The target is a HicA family toxin from a type II toxin-antitoxin system of Sphingomonas.

Target sequence: MTRIAKLYAAVLANPKTAITFAEFERLLRATGFVLVRIKGSHRHYDVPQVFTVLPDGKAVKVYLVRRFLEIVDEHGLHVEI

Starting binder sequence: SRLERLLRRLVEEAGRYKGFPPEEVDVRFDDYYVGYERHGLAGLRRALRRIAPSPEAARNAIRIIEEAAEEDERERRRRRRQ

This is the structural model for those sequences.
Amino acid sequence: MTRIAKLYAAVLANPKTAITFAEFERLLRATGFVLVRIKGSHRHYDVPQVFTVLPDGKAVKVYLVRRFLEIVDEHGLHVEI
Amino acid sequence: SRLERLLRRLVEEAGRYKGFPPEEVDVRFDDYYVGYERHGLAGLRRALRRIAPSPEAARNAIRIIEEAAEEDERERRRRRRQ
């Protein structure tokens, strides 16, 4: 299992898993999201829907992780192994 | 724009219903508005269906948003001719 797949599994089991914003963006890309716009601190990802993210220092707030998991479930996304 | 203002109010209302904090309301508004800019009304209709408390509320929200989009487009065309 790849490092990103292990990280994804950890986040699925517990959205409060310690994760950096850089790692969160890698998760987004691994599930198929593409960065399409940057405006100030906001990074707009897309495919299959627009998802706006922003860092909390070097980390990411739990509500964004929960939102990510919601979108993944809603659209049947997964990390390529 | 008129669509932008209406959409923000709709997301704020949905936030009160679903219990989103104000910070999350802002992020969700950006998702939907940037989604509209990129994909037009199809994505926005899907989003409104997901956040509305009922299918009837979703249909009403979609109708209002479509009307606002048409009005914004008419205004844009008027400005270009000037």
């Amino acid at each position: 299992m790849t490092r990103i797949a292990k990280l994804y599994a950890a986040v699925l089991a517990n959205p409060k898993t310690a994760i950096t914003f850089a790692e969160f963006e890698r998760l987004l890309r691994a599930t198929g999201f593409v960065l399409v716009r940057i405006k100030g601190s906001h990074r707009h990802y897309d495919v299959p829907q627009v998802f706006t993210v922003l860092p909390d220092g070097k980390a990411v707030k739990v509500y964004l992780v929960r939102r990510f998991l919601e979108i993944v479930d809603e659209h049947g996304l997964h990390v390529e192994i | 724009s008129r669509l932008e203002r209406l959409l923000r109010r709709l997301v704020e209302e949905a936030g009160r219903y679903k219990g989103f904090p104000p910070e999350e309301v802002d992020v969700r508004f950006d998702d939907y508005y940037v989604g509209y800019e990129r994909h037009g009304l199809a994505g926005l209709r899907r989003a409104l269906r997901r956040i509305a408390p009922s299918p009837e509320a979703a249909r009403n929200a979609i109708r209002i948003i479509e009307e606002a989009a048409e009005e914004d487009e008419r205004e844009r065309r008027r400005r270009r001719r000037q």

Every structure and binding effect described here is predicted by computer rather than measured.

Is Gly35Ile/Arg50Tyr worth making in the binder? Gly35, in helix 2, only grazes the target's Val50, while Arg50, in helix 3, lies against the target's Glu74 and forms a salt bridge with it.

Result: Probably not; binding is predicted to fall, and the starting design remains the incumbent. The variant has no reliable placement on the target. Added bulk at 35 or the lost charge at 50 could be responsible.

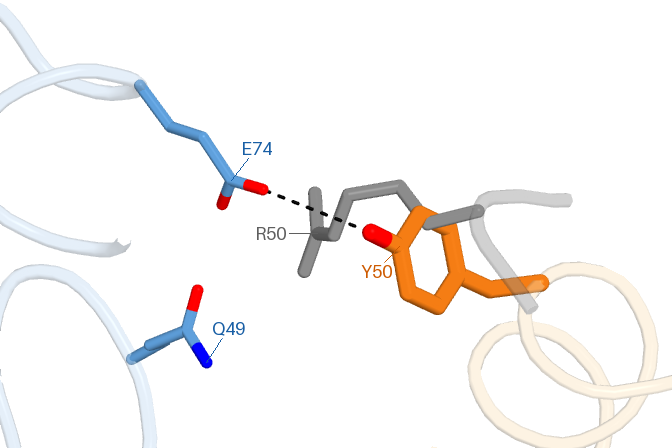
Arg50Tyr is shown near the target's Gln49 and Glu74, with the old side chain gray, the new one orange and target residues blue. Here and below, any dashes link polar atoms that lie close in one sampled model; a bond that most other predictions lack is treated as absent in the text.

How does Asp31Ile affect recognition of the target? The binder's Asp31, in helix 2, rests on the target's Val50, Phe51 and Thr52, hydrogen-bonds to the backbone and side chain of Thr52, and pairs with Arg67.

Result: Predicted recognition suffers, and the incumbent stays. No dependable complex emerges. Isoleucine cannot make those side-chain hydrogen bonds, and its branched shape may crowd the target's strand.

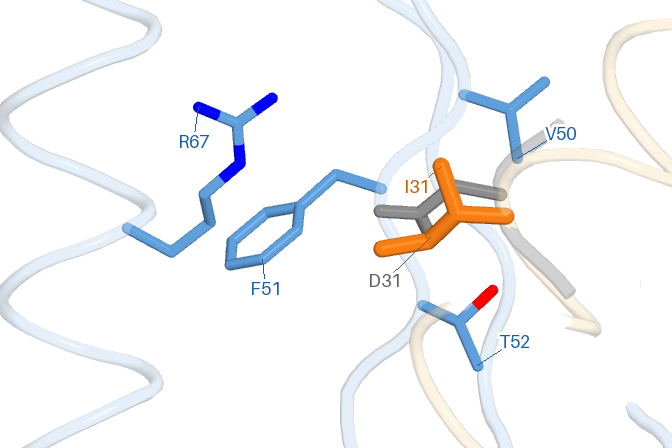
Asp31Ile is shown with the target's Val50, Phe51, Thr52 and Arg67.

Is Glu23Asp/Glu24Leu/Glu37Leu an upgrade? All three sit in binder helix 2. Glu23 lies against the target's Lys61 and Tyr63, with a salt bridge to the first and a hydrogen bond to the second. Glu24 also touches Tyr63, and Glu37 pairs with the target's Arg37.

Result: No, a predicted downgrade, so it is dropped. The binding arrangement is uncertain. Shortening one acid and removing two others plausibly weakens the match to a basic surface, though no single substitution can be blamed.

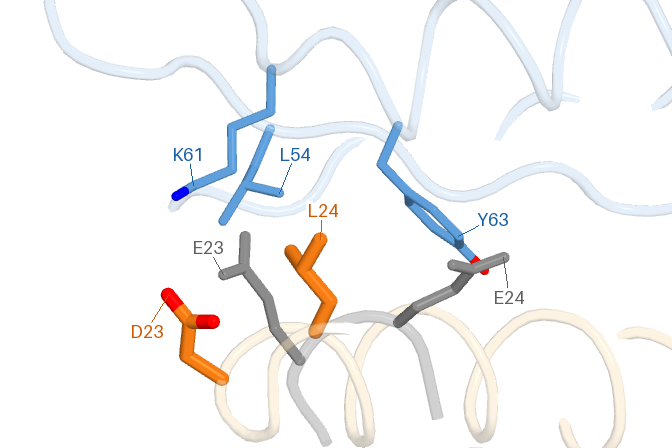
Glu23Asp/Glu24Leu is shown with the target's Leu54, Lys61 and Tyr63.

What binding outcome is expected for Glu23Gln/Val27Leu/Arg28Phe? In the incumbent, Glu23 holds the target's Lys61 and Tyr63, and Val27 rests on Thr52. Arg28 lies against the target's like-charged Arg67 and forms a salt bridge with Glu70.

Result: Binding is likely impaired relative to the incumbent, which is kept. The model finds no convincing fit. Any relief of repulsion from Arg67 may be outweighed by the loss of charge pairing or by larger hydrophobic side chains.

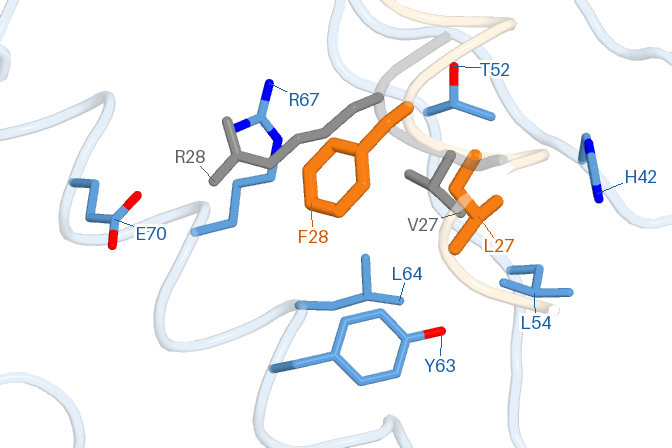
Val27Leu/Arg28Phe is shown with the target's His42, Thr52, Leu54, Tyr63, Leu64, Arg67 and Glu70.

Is the target predicted to be bound less tightly after Arg28Asp/Arg38Glu/Arg50His? These binder arginines pair with the target's Glu70, Asp46 and Glu74, respectively. Arg28 also touches Arg67, and Arg38 leans on Val36.

Result: Yes, a looser hold is predicted, and the incumbent stands. The variant's position is unresolved. Asp28 might suit Arg67, but each of the target's acids loses a positive partner, and Glu38 could repel Asp46.

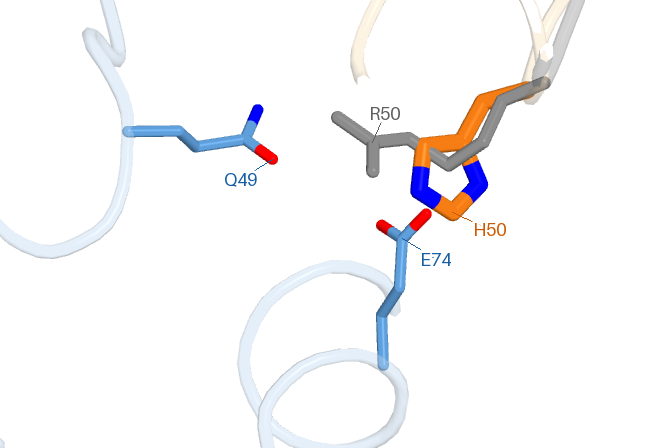
Arg50His, laid onto the earlier design's pose, is shown with the target's Gln49 and Glu74.

Does modelled binding drop with Glu23Asp/Glu24Leu/Asp31Leu? The binder's glutamates both contact the target's Tyr63, with Glu23 also reaching Lys61, while Asp31 bonds to Thr52 and Arg67.

Result: Yes, predicted binding drops, and none of these is kept. No trustworthy placement is found. Two polar patches are disturbed together, and leucine at 31 may share isoleucine's difficulty in fitting against the strand.

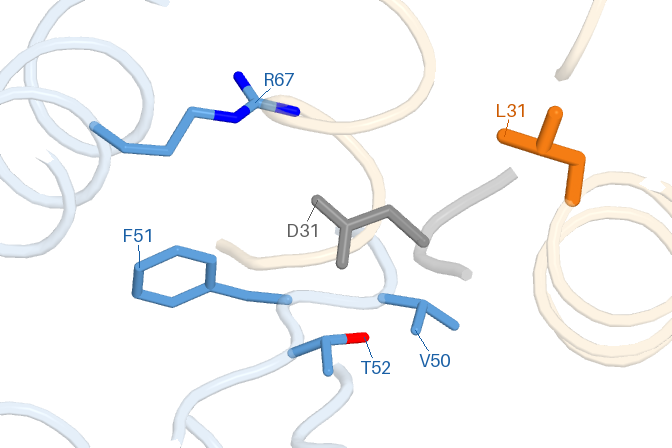
Asp31Leu, laid onto the earlier design's pose, is shown with the target's Val50, Phe51, Thr52 and Arg67.

Would Glu24Asp be worthwhile on its own? The binder's Glu24 lies against the ring of Tyr63, on a target helix.

Result: Probably not; weaker binding is predicted, so Glu24 stays. The complex cannot be modelled with confidence. Since the charge is unchanged, the cause may be aspartate's shorter reach or its poorer ability to support a helix.

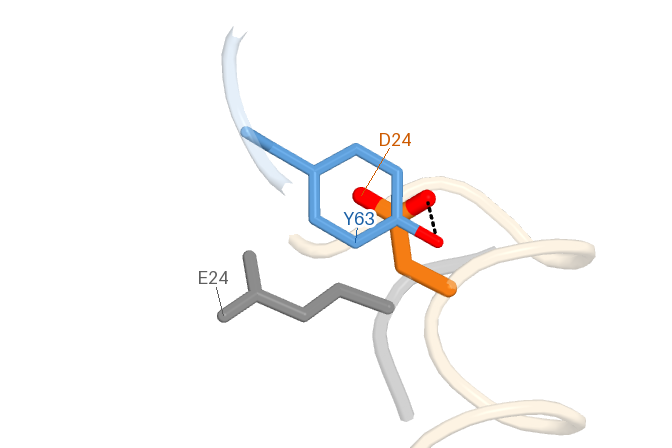
Glu24Asp is shown beside the target's Tyr63.

What does Gly35Val alone do to recognition? The binder's Gly35 has no side chain and just brushes Val50 on a target strand.

Result: Recognition is predicted to suffer, and glycine is retained. The variant has no clear docking position. Valine might seem a natural partner for Val50, but the helix probably passes too close to leave it room.

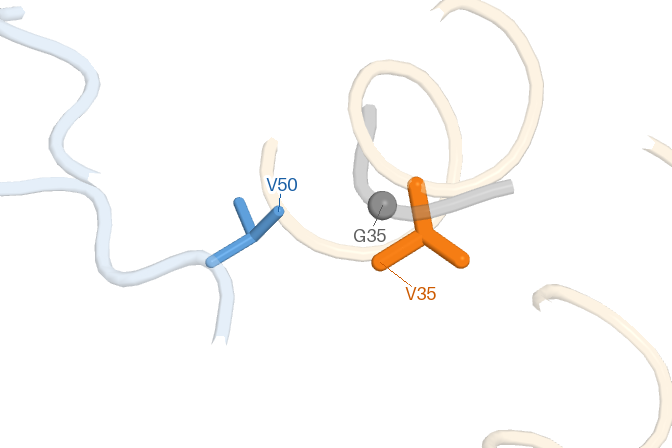
Gly35Val is shown beside the target's Val50.

Does Glu37Arg/Arg38Pro/Arg50Tyr count as an upgrade? The binder's Glu37, Arg38 and Arg50 form salt bridges with the target's Arg37, Asp46 and Glu74, respectively, and Arg38 also covers Val36.

Result: No, it is a computed downgrade and is set aside. Its placement is unreliable. Likely liabilities include an arginine facing the target's Arg37, a proline distorting helix 2, and the loss of partners for Asp46 and Glu74.

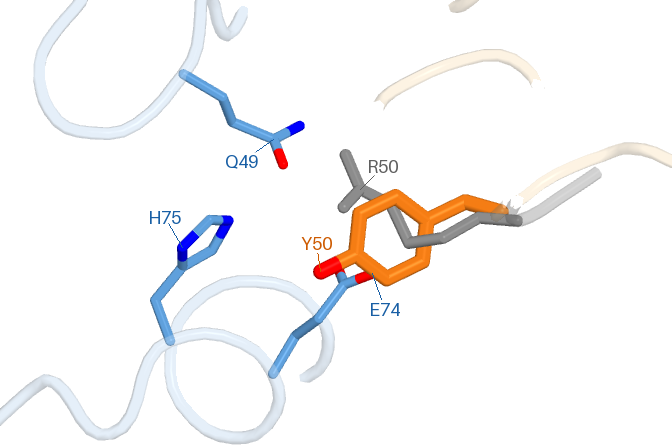
Arg50Tyr, laid onto the earlier design's pose, is shown with the target's Gln49, Glu74 and His75.

How should Arg28Trp/Val34Gln/Gly35Tyr compare with the incumbent? The binder's Arg28 contacts the target's Arg67 and Glu70. Val34 sits on the target's Val50, which Gly35 scarcely reaches.

Result: Predicted binding is likely impaired, and the incumbent carries on. No well-defined complex is obtained. Two large rings may overfill the interface, and glutamine is a less natural match for Val50, but these effects cannot be separated.

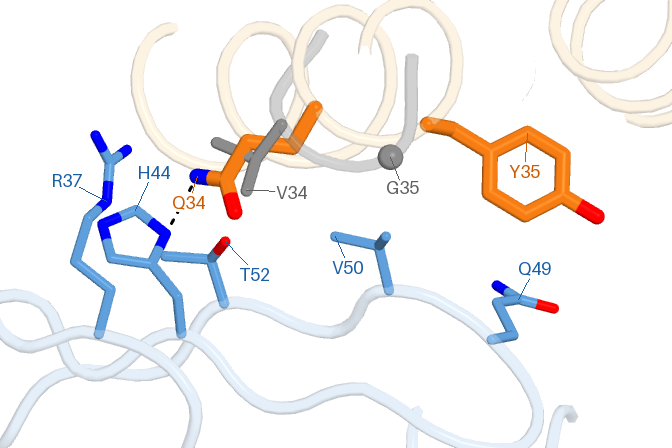
Val34Gln/Gly35Tyr is shown with the target's Arg37, His44, Gln49, Val50 and Thr52.

Is Gly35Arg expected to loosen the hold on the target? It puts a long, flexible, charged side chain where the binder's glycine skims the target's Val50.

Result: Yes, the hold is predicted to loosen, so Gly35 stays. The model cannot settle on a fit. With branched, aromatic and flexible replacements all appearing in poorer designs, lack of space is the simplest inference.

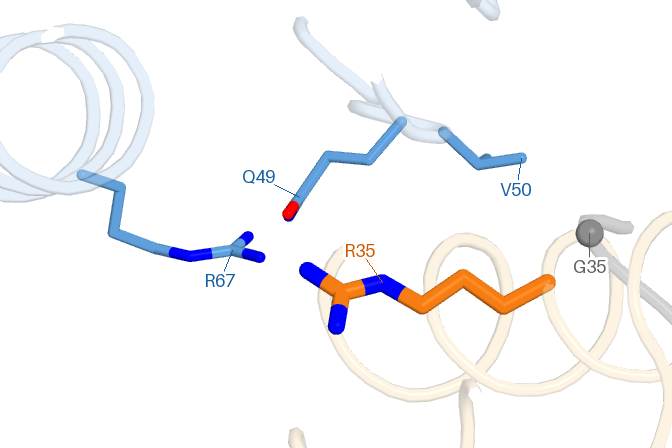
Gly35Arg is shown with the target's Gln49, Val50 and Arg67.

Is the Arg28Lys/His39Phe/Arg50Phe variant predicted to lose binding? The binder's Arg28 pairs with the target's Glu70 beside Arg67, His39 touches and hydrogen-bonds to Asp46, and Arg50 pairs with Glu74.

Result: Yes, computed binding drops, and the incumbent is unchanged. The bound arrangement remains doubtful. Lysine preserves the charge at 28, but the phenylalanines offer no hydrogen bond or positive charge to Asp46 and Glu74, which may explain the decline.

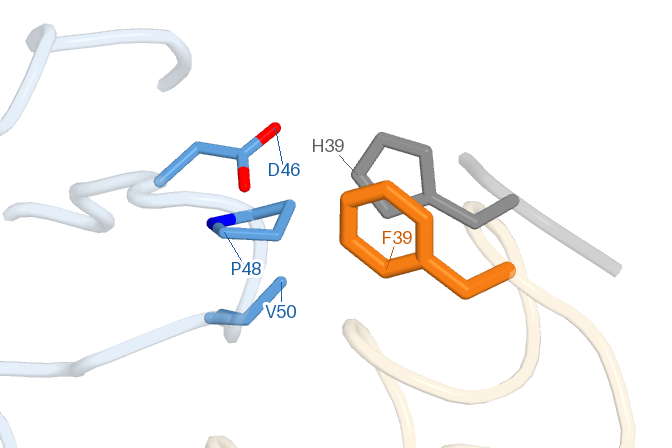
His39Phe is shown with the target's Asp46, Pro48 and Val50.

Is Asp31Ser/Arg50Lys worth making? The binder's Asp31 lies along the target's Val50, Phe51 and Thr52, bonding to Thr52 and Arg67, while Arg50 pairs with Glu74.

Result: Probably, yes. A gain in binding is predicted, and this design becomes the incumbent. Ser31 gives up the Arg67 salt bridge but keeps the hydrogen bonds to Thr52 and adds one through its own backbone. Lys50 still pairs with Glu74, and the binder's Asp30 gains hydrogen bonds to the target's His44 and Thr52. A smaller residue at 31 may let the helix sit closer, although lysine could also contribute.

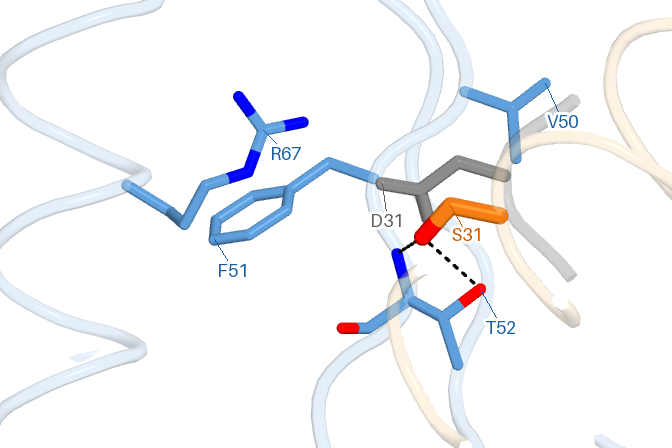
Asp31Ser is shown with the target's Val50, Phe51, Thr52 and Arg67.

How does Ser31Leu change recognition? The incumbent's Ser31 hydrogen-bonds to the target's Thr52 through both its side chain and its backbone.

Result: Predicted recognition suffers greatly, and Ser31 is kept. No credible pose remains. Leucine removes the hydroxyl and probably wedges the helix away from the strand, consistent with the earlier designs bearing bulky hydrophobic residues here.

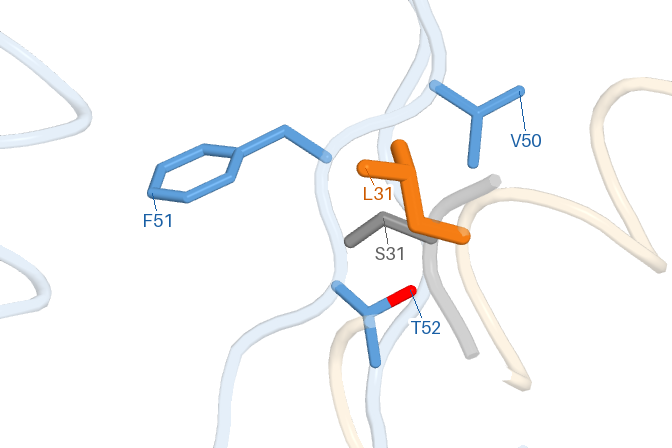
Ser31Leu is shown with the target's Val50, Phe51 and Thr52.

Is Ser31Gly/Ala52Met/Arg63Ala an upgrade? The binder's Ser31 bonds to the target's Thr52. The binder's Ala52, in a loop, and Arg63, in helix 4, make no lasting contact with the target.

Result: Yes, a predicted upgrade, and all three pass into the new incumbent. Gly31 keeps only the bond from its backbone to Thr52, while Met52 and Ala63 stay clear of the target. The binder's Asp30 trades its bonds to His44 and Thr52 for packing and a hydrogen bond with His42, and Val34 gains contact with the target's Arg37. Small size may matter more at 31 than a hydroxyl, though the other substitutions could help indirectly.

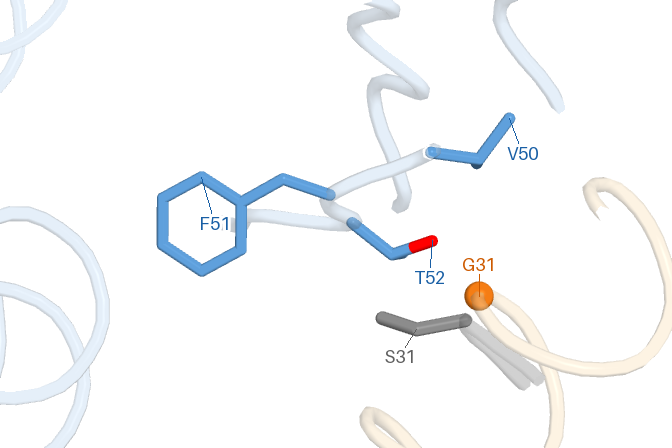
Ser31Gly is shown with the target's Val50, Phe51 and Thr52.

What is expected of Pro21Ser relative to the incumbent? The binder's Pro21 lies in the loop before helix 2 and has no persistent target contact.

Result: Predicted binding improves, making this design the incumbent. Ser21 has no persistent contact either, but nearby Glu23 now also rests on the target's Leu54. A more flexible loop may let the start of the helix settle better; the contacts alone do not establish the cause.

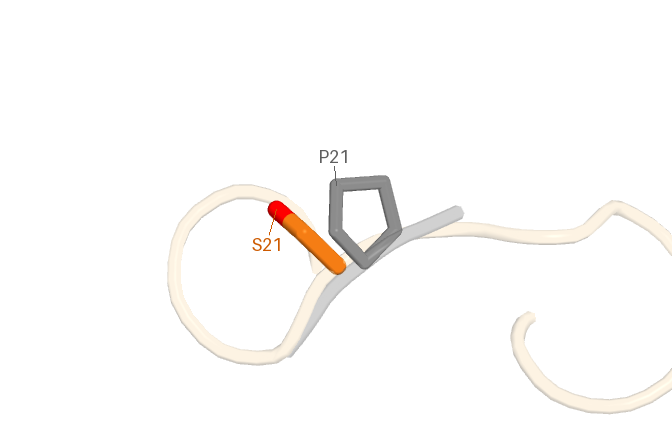
Pro21Ser is shown, with no target residue close enough to be drawn.

Will computed binding be less tight after Glu23Ile? The binder's Glu23 lies against the target's Leu54, Lys61 and Tyr63, pairing with the lysine and hydrogen-bonding to the tyrosine.

Result: Yes, the prediction is for looser binding, so Glu23 stays. Ile23 makes only glancing contact with Leu54 and Tyr63 and loses both polar bonds. The binder's Val27 picks up contact with His42 and Leu54, apparently too little to replace what glutamate's reach and charge provide.

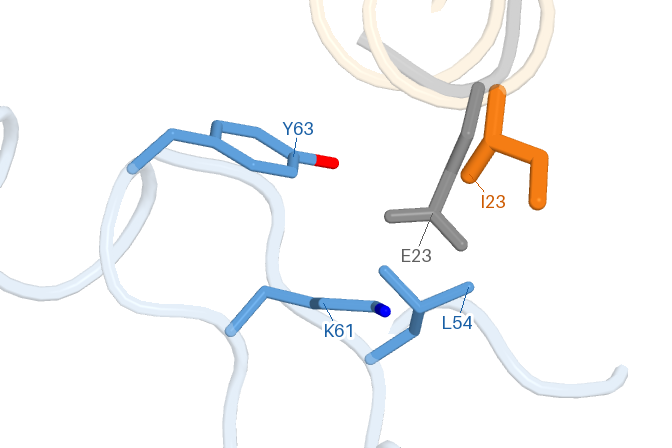
Glu23Ile is shown with the target's Leu54, Lys61 and Tyr63.

Is binding expected to fall with Glu23Leu/Val27Ile/Arg38Met? The binder's Glu23 engages the target's Leu54, Lys61 and Tyr63, Val27 sits on Thr52, and Arg38 covers Val36 while pairing with Asp46.

Result: Yes, predicted binding falls sharply, and the incumbent is retained. Leu23 touches only Tyr63, Ile27 spreads across Thr52, Val53, Leu54 and Tyr63, and Met38 keeps only Val36. The wider packing at 27 seems unable to offset the lost polar bonds to Lys61, Tyr63 and Asp46.

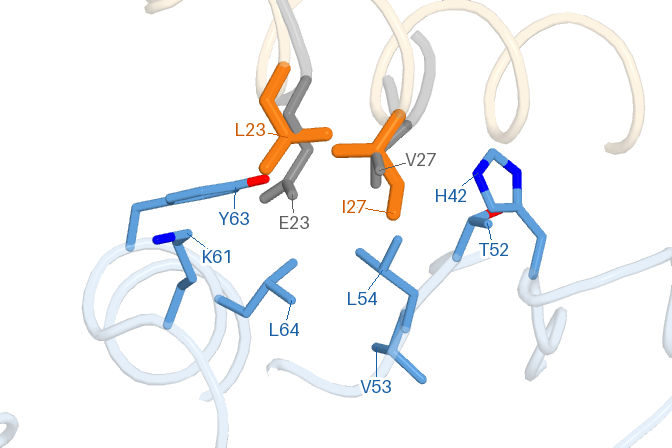
Val27Ile/Glu23Leu is shown with the target's His42, Thr52, Val53, Leu54, Lys61, Tyr63 and Leu64.

The best design overall carries Pro21Ser/Asp31Gly/Arg50Lys/Ala52Met/Arg63Ala. It is predicted to bind far better than the starting design, and its interface is modelled with confidence.

Final binder sequence: SRLERLLRRLVEEAGRYKGFSPEEVDVRFDGYYVGYERHGLAGLRRALRKIMPSPEAARNAIAIIEEAAEEDERERRRRRRQ

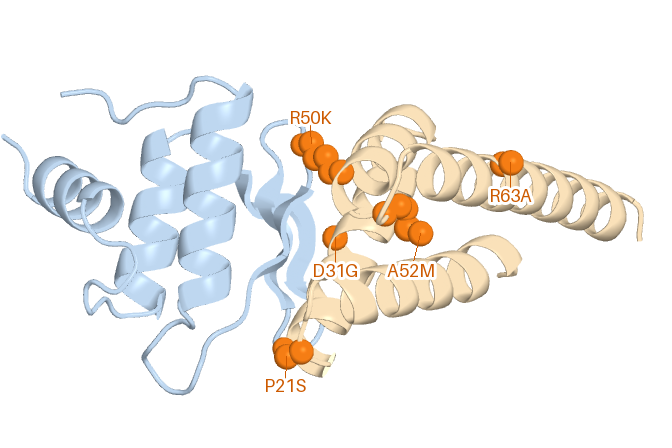
The whole final complex is shown with the target pale blue, the binder pale orange and the side chains that differ from the start as orange spheres.

For this target, the predictions favor a binder helix lying close against the strand that holds Val50 and Thr52. That means glycine or serine at binder position 31 and glycine at 35, with modest packing from Val27 on the target's Thr52 and from Val34 on its His44 and Val50. Serine is preferred to proline in the binder's loop at 21.

Around that center, the favored side chains are polar and complementary. The binder's Glu23 serves the target's Lys61 and Tyr63, Glu24 rests on Tyr63, Asp30 bonds to His42, and Glu37 pairs with Arg37. The target's Asp46 is met by the binder's Arg38 and His39, and its Glu74 by Lys50. Support is most direct for the glutamates at 23 and 24, since the others are either left untouched or changed only in combination. The predictions argue against bulk at 31 or 35, shortening Glu24, and trading the surrounding salt bridges for hydrophobic contact.